The target is the bacillithiol system redox-active protein YtxJ, from Flavobacteriaceae.

Target sequence: MGLWDKLLGKEHETGREPDKPVFWKPLTERTQLDEIEAASYQQTQVIFKHSVSCGISSMAKRRFEKTAGDLADQIRFHLLVIQHHRDLSNEIATRFQVWHESPQLLVLKDGKVVTHASHWQIEGVALDTYQ

Starting minibinder: NREKYFEEKDEKYEKNPKLFEYMMKFNYIMNEIYDDIEEYLKKKGLSDEEIFEILKKIAYIADYILAKILDIIDLLQ

Folding the sequences together gives this model.
Amino acid sequence: MGLWDKLLGKEHETGREPDKPVFWKPLTERTQLDEIEAASYQQTQVIFKHSVSCGISSMAKRRFEKTAGDLADQIRFHLLVIQHHRDLSNEIATRFQVWHESPQLLVLKDGKVVTHASHWQIEGVALDTYQ
Amino acid sequence: NREKYFEEKDEKYEKNPKLFEYMMKFNYIMNEIYDDIEEYLKKKGLSDEEIFEILKKIAYIADYILAKILDIIDLLQ
């Protein structure tokens, strides 16, 4: 399957790839925020707010994925798709007191956001230091 | 400014499921293109920082082109 076939939609029949690596847990429900906050006392939790319509978010997510999987045994990763769950995205901002941006990475430990980064700054987060 | 432009684009097309699907497919394919470009530039000896700066510029251009393509598709429906 060549690049041009994928652009024109032909790959839907022959070269379907998973949209998300296995380590992402979809963040789709408000009750999951309670679970994430509680679990952060035992294991570092990461929330990635992703905009599917934004190329910046798409590239940032892809680059994040290249290294994040190595930490999947130590860190729990949650993916929120902003377009599908706007209310939940806004709830994260008020609950953890971090102004919303898109894309945005939030790292939670002990019930608190211990670091966050947005847009191209996501690339600079040394995630291994938060295990 | 740029963030507002892209946010307005997102809201505009989210109501049309087909246009939204095209946006997702386009961005997925662009990630493969970015990987190919990165590999090429590494072979040419550019640093990771130099490569990242180039990829950022291409991503902004790709977002602009996508918005123009979606406007055209929307007019034809």

Every structure and every verdict on binding here comes from computation, not from experiment.

## N27T + I29W

We begin with two replacements in the binder's second helix. Asn27 hydrogen-bonds to the backbone of target Val52 and rests against Ser58, while Ile29 has no steady partner.

Edited this way, the binder is predicted to bind far less strongly, and no reliable complex emerges. Threonine may be too short to reach that backbone, or tryptophan too bulky; we cannot separate the two.

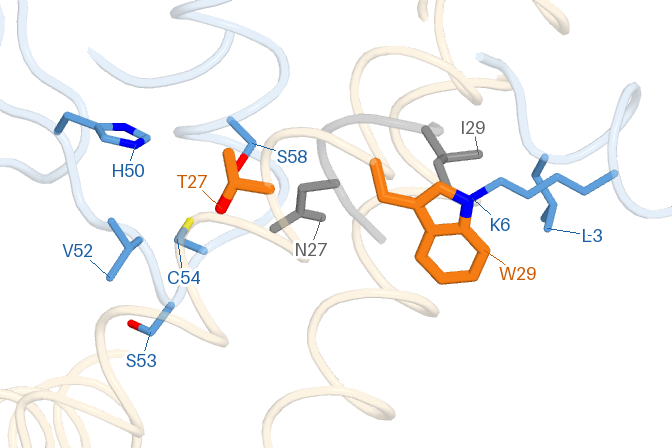
N27T + I29W near target Val52, Ser58 and Leu3, with old side chains gray, new ones orange and target residues blue. In every panel, a dashed line is a polar contact in that particular model; the text goes by what most predictions agree on, which may be fewer bonds.

## Y34I + E38W

On the same helix, Tyr34 lies against target Met59, and Glu38 forms salt bridges with target Arg63 and Lys66.

This variant looks like a much worse binder than the current lead, still our starting design. The model finds no convincing placement. Losing either the aromatic contact or the charge pairing could be responsible.

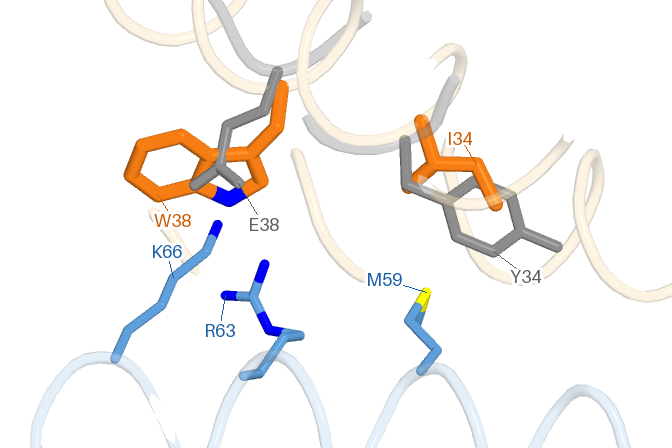
Y34I + E38W overlaid on the earlier pose, with target Met59, Arg63 and Lys66.

## D10E + N31D

Binder Asp10, in the first helix, hydrogen-bonds to target Ser51 and Ser53. Asn31, in the second, bonds to target Ser58 and touches Arg62.

Should both replacements be made, recognition is expected to continue about unaltered. Glu10 keeps the serine bonds and reaches target Gln83, but Asp31 only grazes Ser58 and Arg62. A gain may cancel a loss, and we keep neither change.

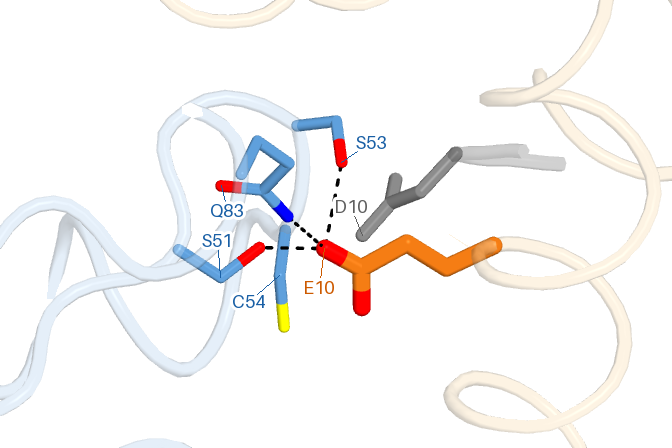
D10E with target Ser51, Ser53 and Gln83.

## F52N

In the binder's third helix, Phe52 nestles among target Met59, Arg63, Trp120 and Glu123.

When we evaluate F52N, it hurts predicted binding badly, leaving no trustworthy pose. Asparagine probably lacks the size and ring surface to fill this space.

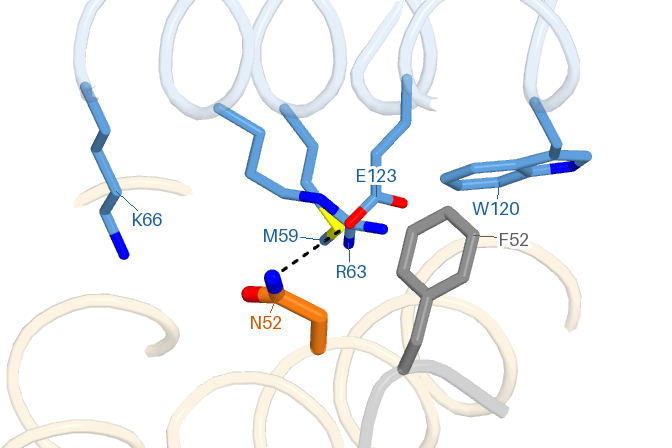
F52N with target Met59, Arg63, Trp120 and Glu123.

## A59L

Further along that helix, the small Ala59 touches only target Trp120.

With A59L, the binder is predicted to bind more strongly. The pose shifts, and Leu59 contacts target Gly55, Ile56 and Met59 as well as Trp120, while binder Glu3 gains a hydrogen bond to Trp120. Leucine seems to fill a hydrophobic hollow that alanine leaves partly empty. This becomes the current lead.

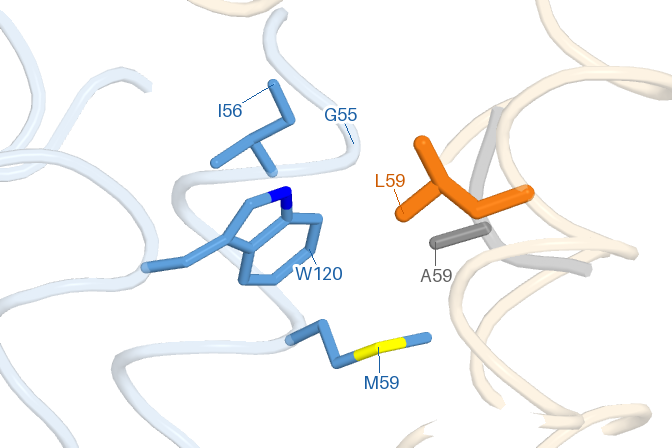
A59L with target Gly55, Ile56, Met59 and Trp120.

## F6L

In this new pose, Phe6 of the binder's first helix leans on target Ile56.

The F6L variant looks neither better nor worse than the current lead in the model. Leucine hardly reaches Ile56, suggesting that this contact contributes little. Phe6 stays.

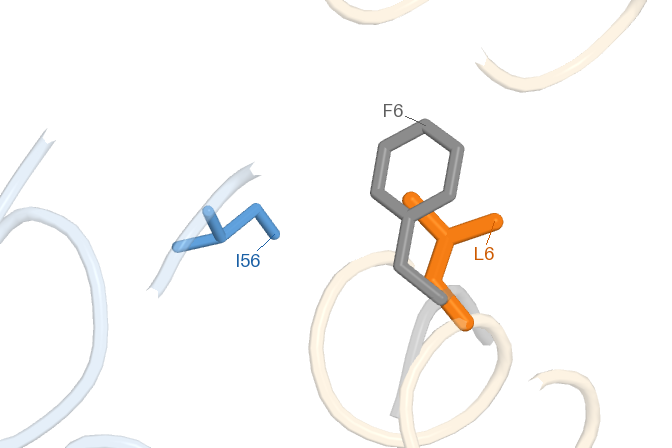
F6L beside target Ile56.

## D36E + F52H

Binder Asp36, in the second helix, has no lasting target contact. Phe52 now sits against target Arg63, Trp120 and Glu123.

Should we make this pair of replacements, recognition is expected to improve. Glu36 reaches target Leu3. His52 keeps phenylalanine's neighbors, regains Met59 and hydrogen-bonds to Glu123. Unlike asparagine, histidine offers a flat ring along with its polar groups, which may suit this partly oily, partly charged site. We cannot assign the credit to one change, and both enter the current lead.

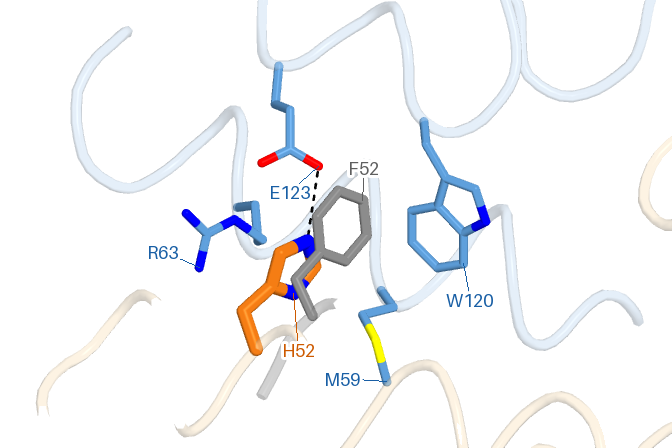
F52H with target Met59, Arg63, Trp120 and Glu123.

## L55F

One turn along from His52, binder Leu55 presses against target Met59.

In the calculation, L55F hurts binding severely, and no dependable complex forms. Phenylalanine is also hydrophobic, so the trouble is probably shape: a rigid ring may not fit where leucine does.

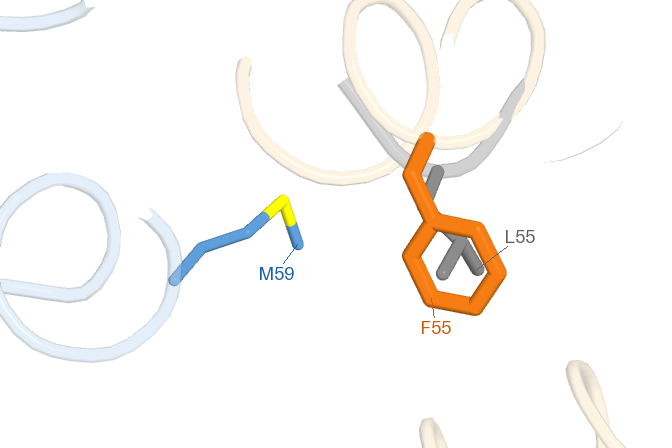
L55F overlaid on the earlier pose, with target Met59.

## E7Q

Back on the first helix, binder Glu7 lies against target Glu101 and Ser102, hydrogen-bonding to the Ser102 backbone and to His119.

With E7Q, the binder is predicted to bind about as strongly. Glutamine preserves all these contacts, so the negative charge appears dispensable. The current lead keeps Glu7.

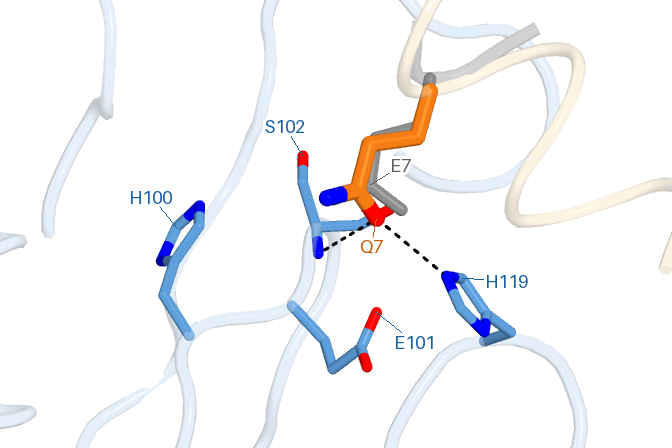
E7Q with target Glu101, Ser102 and His119.

## N27H

We return to binder Asn27, which bonds to the target's Val52 backbone and Ser58 and touches Ser53.

The N27H variant looks like a far worse binder than the current lead in the prediction. Histidine bonds to the Ser53 backbone instead and lies along target Ser53, Cys54, Gly55 and Ser58, while binder Glu3 loses its hold on Ile56 and Trp120. The ring probably disturbs a close fit that suits asparagine's compact amide.

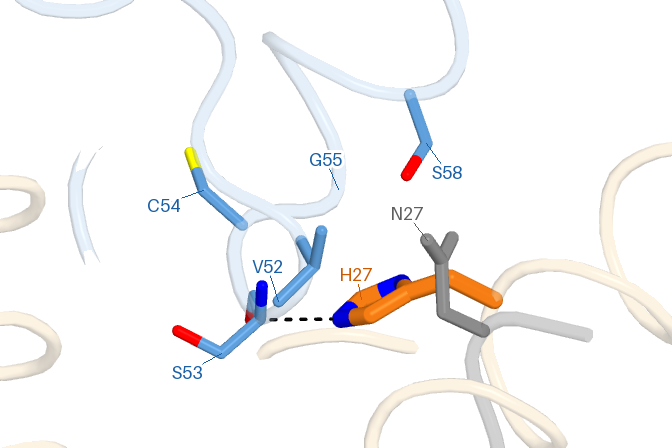
N27H with target Val52, Ser53, Cys54, Gly55 and Ser58.

## D48S

Early in the binder's third helix, Asp48 makes salt bridges with target Arg63 and Lys66.

Should D48S be made, recognition is expected to deteriorate sharply. No credible pose remains. Serine is polar but uncharged, so this basic patch seems to need an acidic partner.

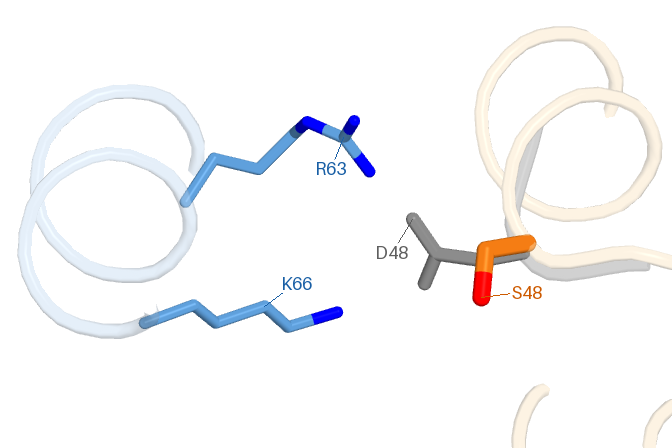
D48S overlaid on the earlier pose, with target Arg63 and Lys66.

## A67D

Later in the same helix, binder Ala67 makes no consistent contact with the target.

On evaluation, A67D does great harm to predicted binding. Aspartate finds no partner either, yet binder Asn27 and Asn31 lose their bonds to target Ser58, and Asp48 loses target Lys66. The effect looks indirect, perhaps because aspartate favors helices poorly or unsettles the binder's own packing.

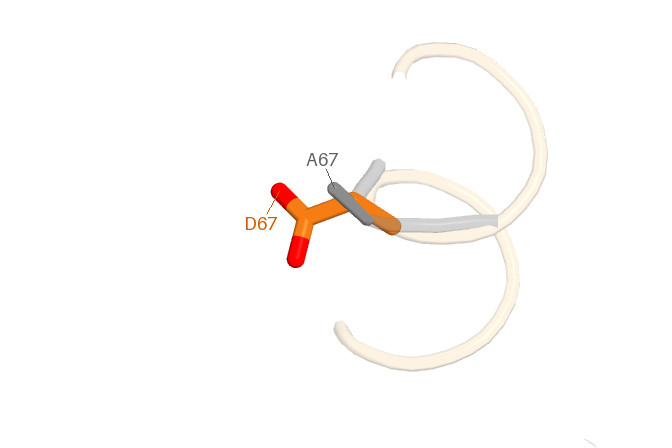
A67D, with no target residue near enough to draw.

## E7D

Here again is binder Glu7, with its hydrogen bonds to target His119 and the Ser102 backbone.

With E7D, the binder is predicted to bind less strongly. Aspartate keeps the His119 bond but loses Ser102, and its charge sits near target Glu101. Since glutamine is tolerated, reach appears to be what matters here.

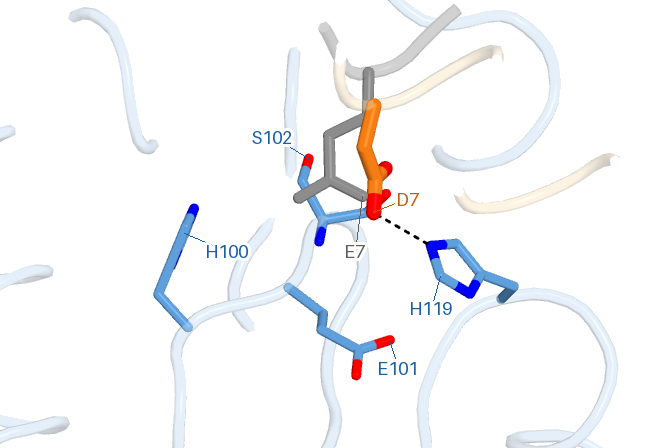
E7D with target Glu101, Ser102 and His119.

## E38L

In the current lead, binder Glu38 forms a salt bridge with target Lys66.

The E38L variant looks like a much worse binder, and the model cannot place it with confidence. Leucine cannot pair with lysine, which is the likely reason. Losing this acid could also explain the earlier result with Y34I + E38W.

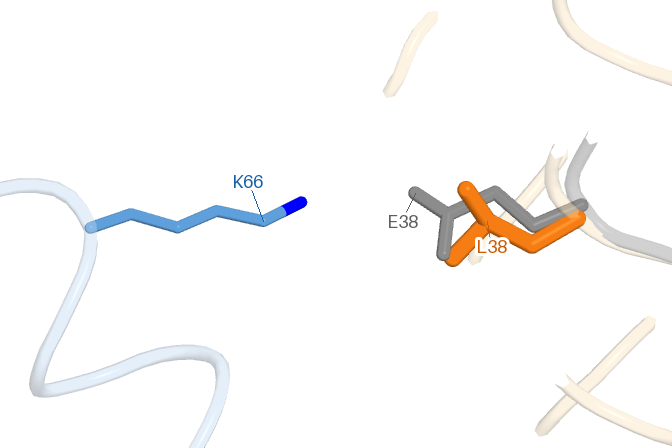
E38L overlaid on the earlier pose, with target Lys66.

## E11S

The binder's Glu11, on the first helix, has no regular partner on the target.

Should E11S be made, recognition is expected to deteriorate. Serine has no regular partner either, so the contacts do not explain this. A less stable helix or weaker long-range attraction is possible.

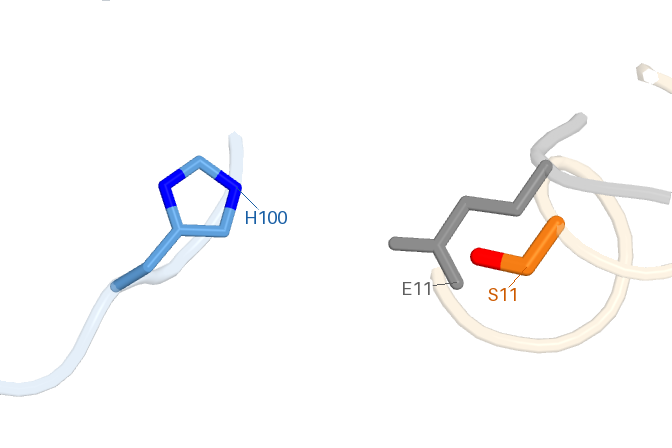
E11S near target His100.

## E14S

One turn on, binder Glu14 hydrogen-bonds to target Gln83 and forms a salt bridge with Arg86.

When we evaluate E14S, it helps predicted binding. Ser14 hydrogen-bonds to Arg86. Meanwhile, binder Asp10 gains a bond to target Ser51, Lys4 pairs with target Glu101, and Phe6 returns to target Ile56. The smaller side chain may let the whole helix settle more comfortably. Ser14 joins the current lead.

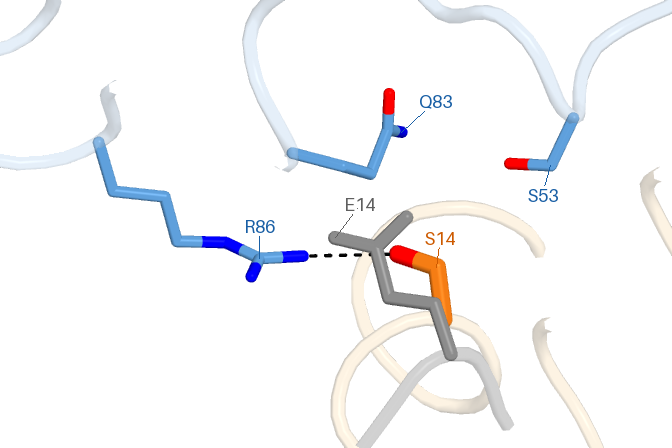
E14S with target Ser53, Gln83 and Arg86.

## E36S

Binder Glu36, which arrived together with His52, rests against target Leu3.

With E36S, the binder is predicted to bind about as strongly. Serine gives up that contact, and binder Ile29 leaves target Leu7, at no evident cost. This hints that His52 accounts for the earlier joint gain, though it is never tested alone. We keep Glu36.

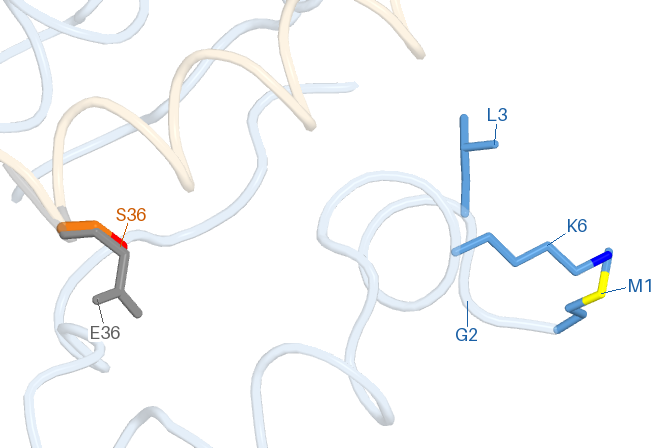
E36S near target Leu3 and Lys6.

## What this target wants

The best design carries E14S + D36E + F52H + A59L. It is predicted to bind far better than the starting binder, with a confidently modelled interface.

Final sequence: NREKYFEEKDEKYSKNPKLFEYMMKFNYIMNEIYDEIEEYLKKKGLSDEEIHEILKKILYIADYILAKILDIIDLLQ

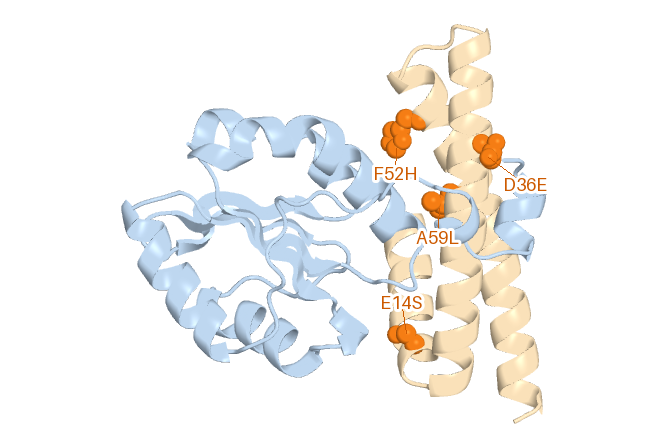
The whole final complex, target pale blue and binder pale orange, with side chains that differ from the start as orange spheres.

The predictions favor a well-fitted hydrophobic center around target Ile56, Met59 and Trp120, with leucine at binder positions 55 and 59 and Tyr34 alongside. Position 52 appears to need a ring, and histidine can also bond to target Glu123. Beside this center, target Arg62, Arg63 and Lys66 call for acids, notably binder Glu38 and Asp48.

The target's loops favor hydrogen-bonding side chains of the right length: asparagine at binder position 27, glutamate or glutamine at 7, and an acid at 10. Near target Arg86, a small serine is preferred at binder position 14, and binder Glu11 is worth keeping, since it pairs with that arginine in the final model. Binder positions 6 and 36 appear more forgiving.

The predictions warn against bulky rings at binder positions 27 and 55, shorter side chains at 7 and 11, asparagine at 52, and removing the charge at 38 or 48. They also disfavor aspartate at 67, even though that position lies away from the target.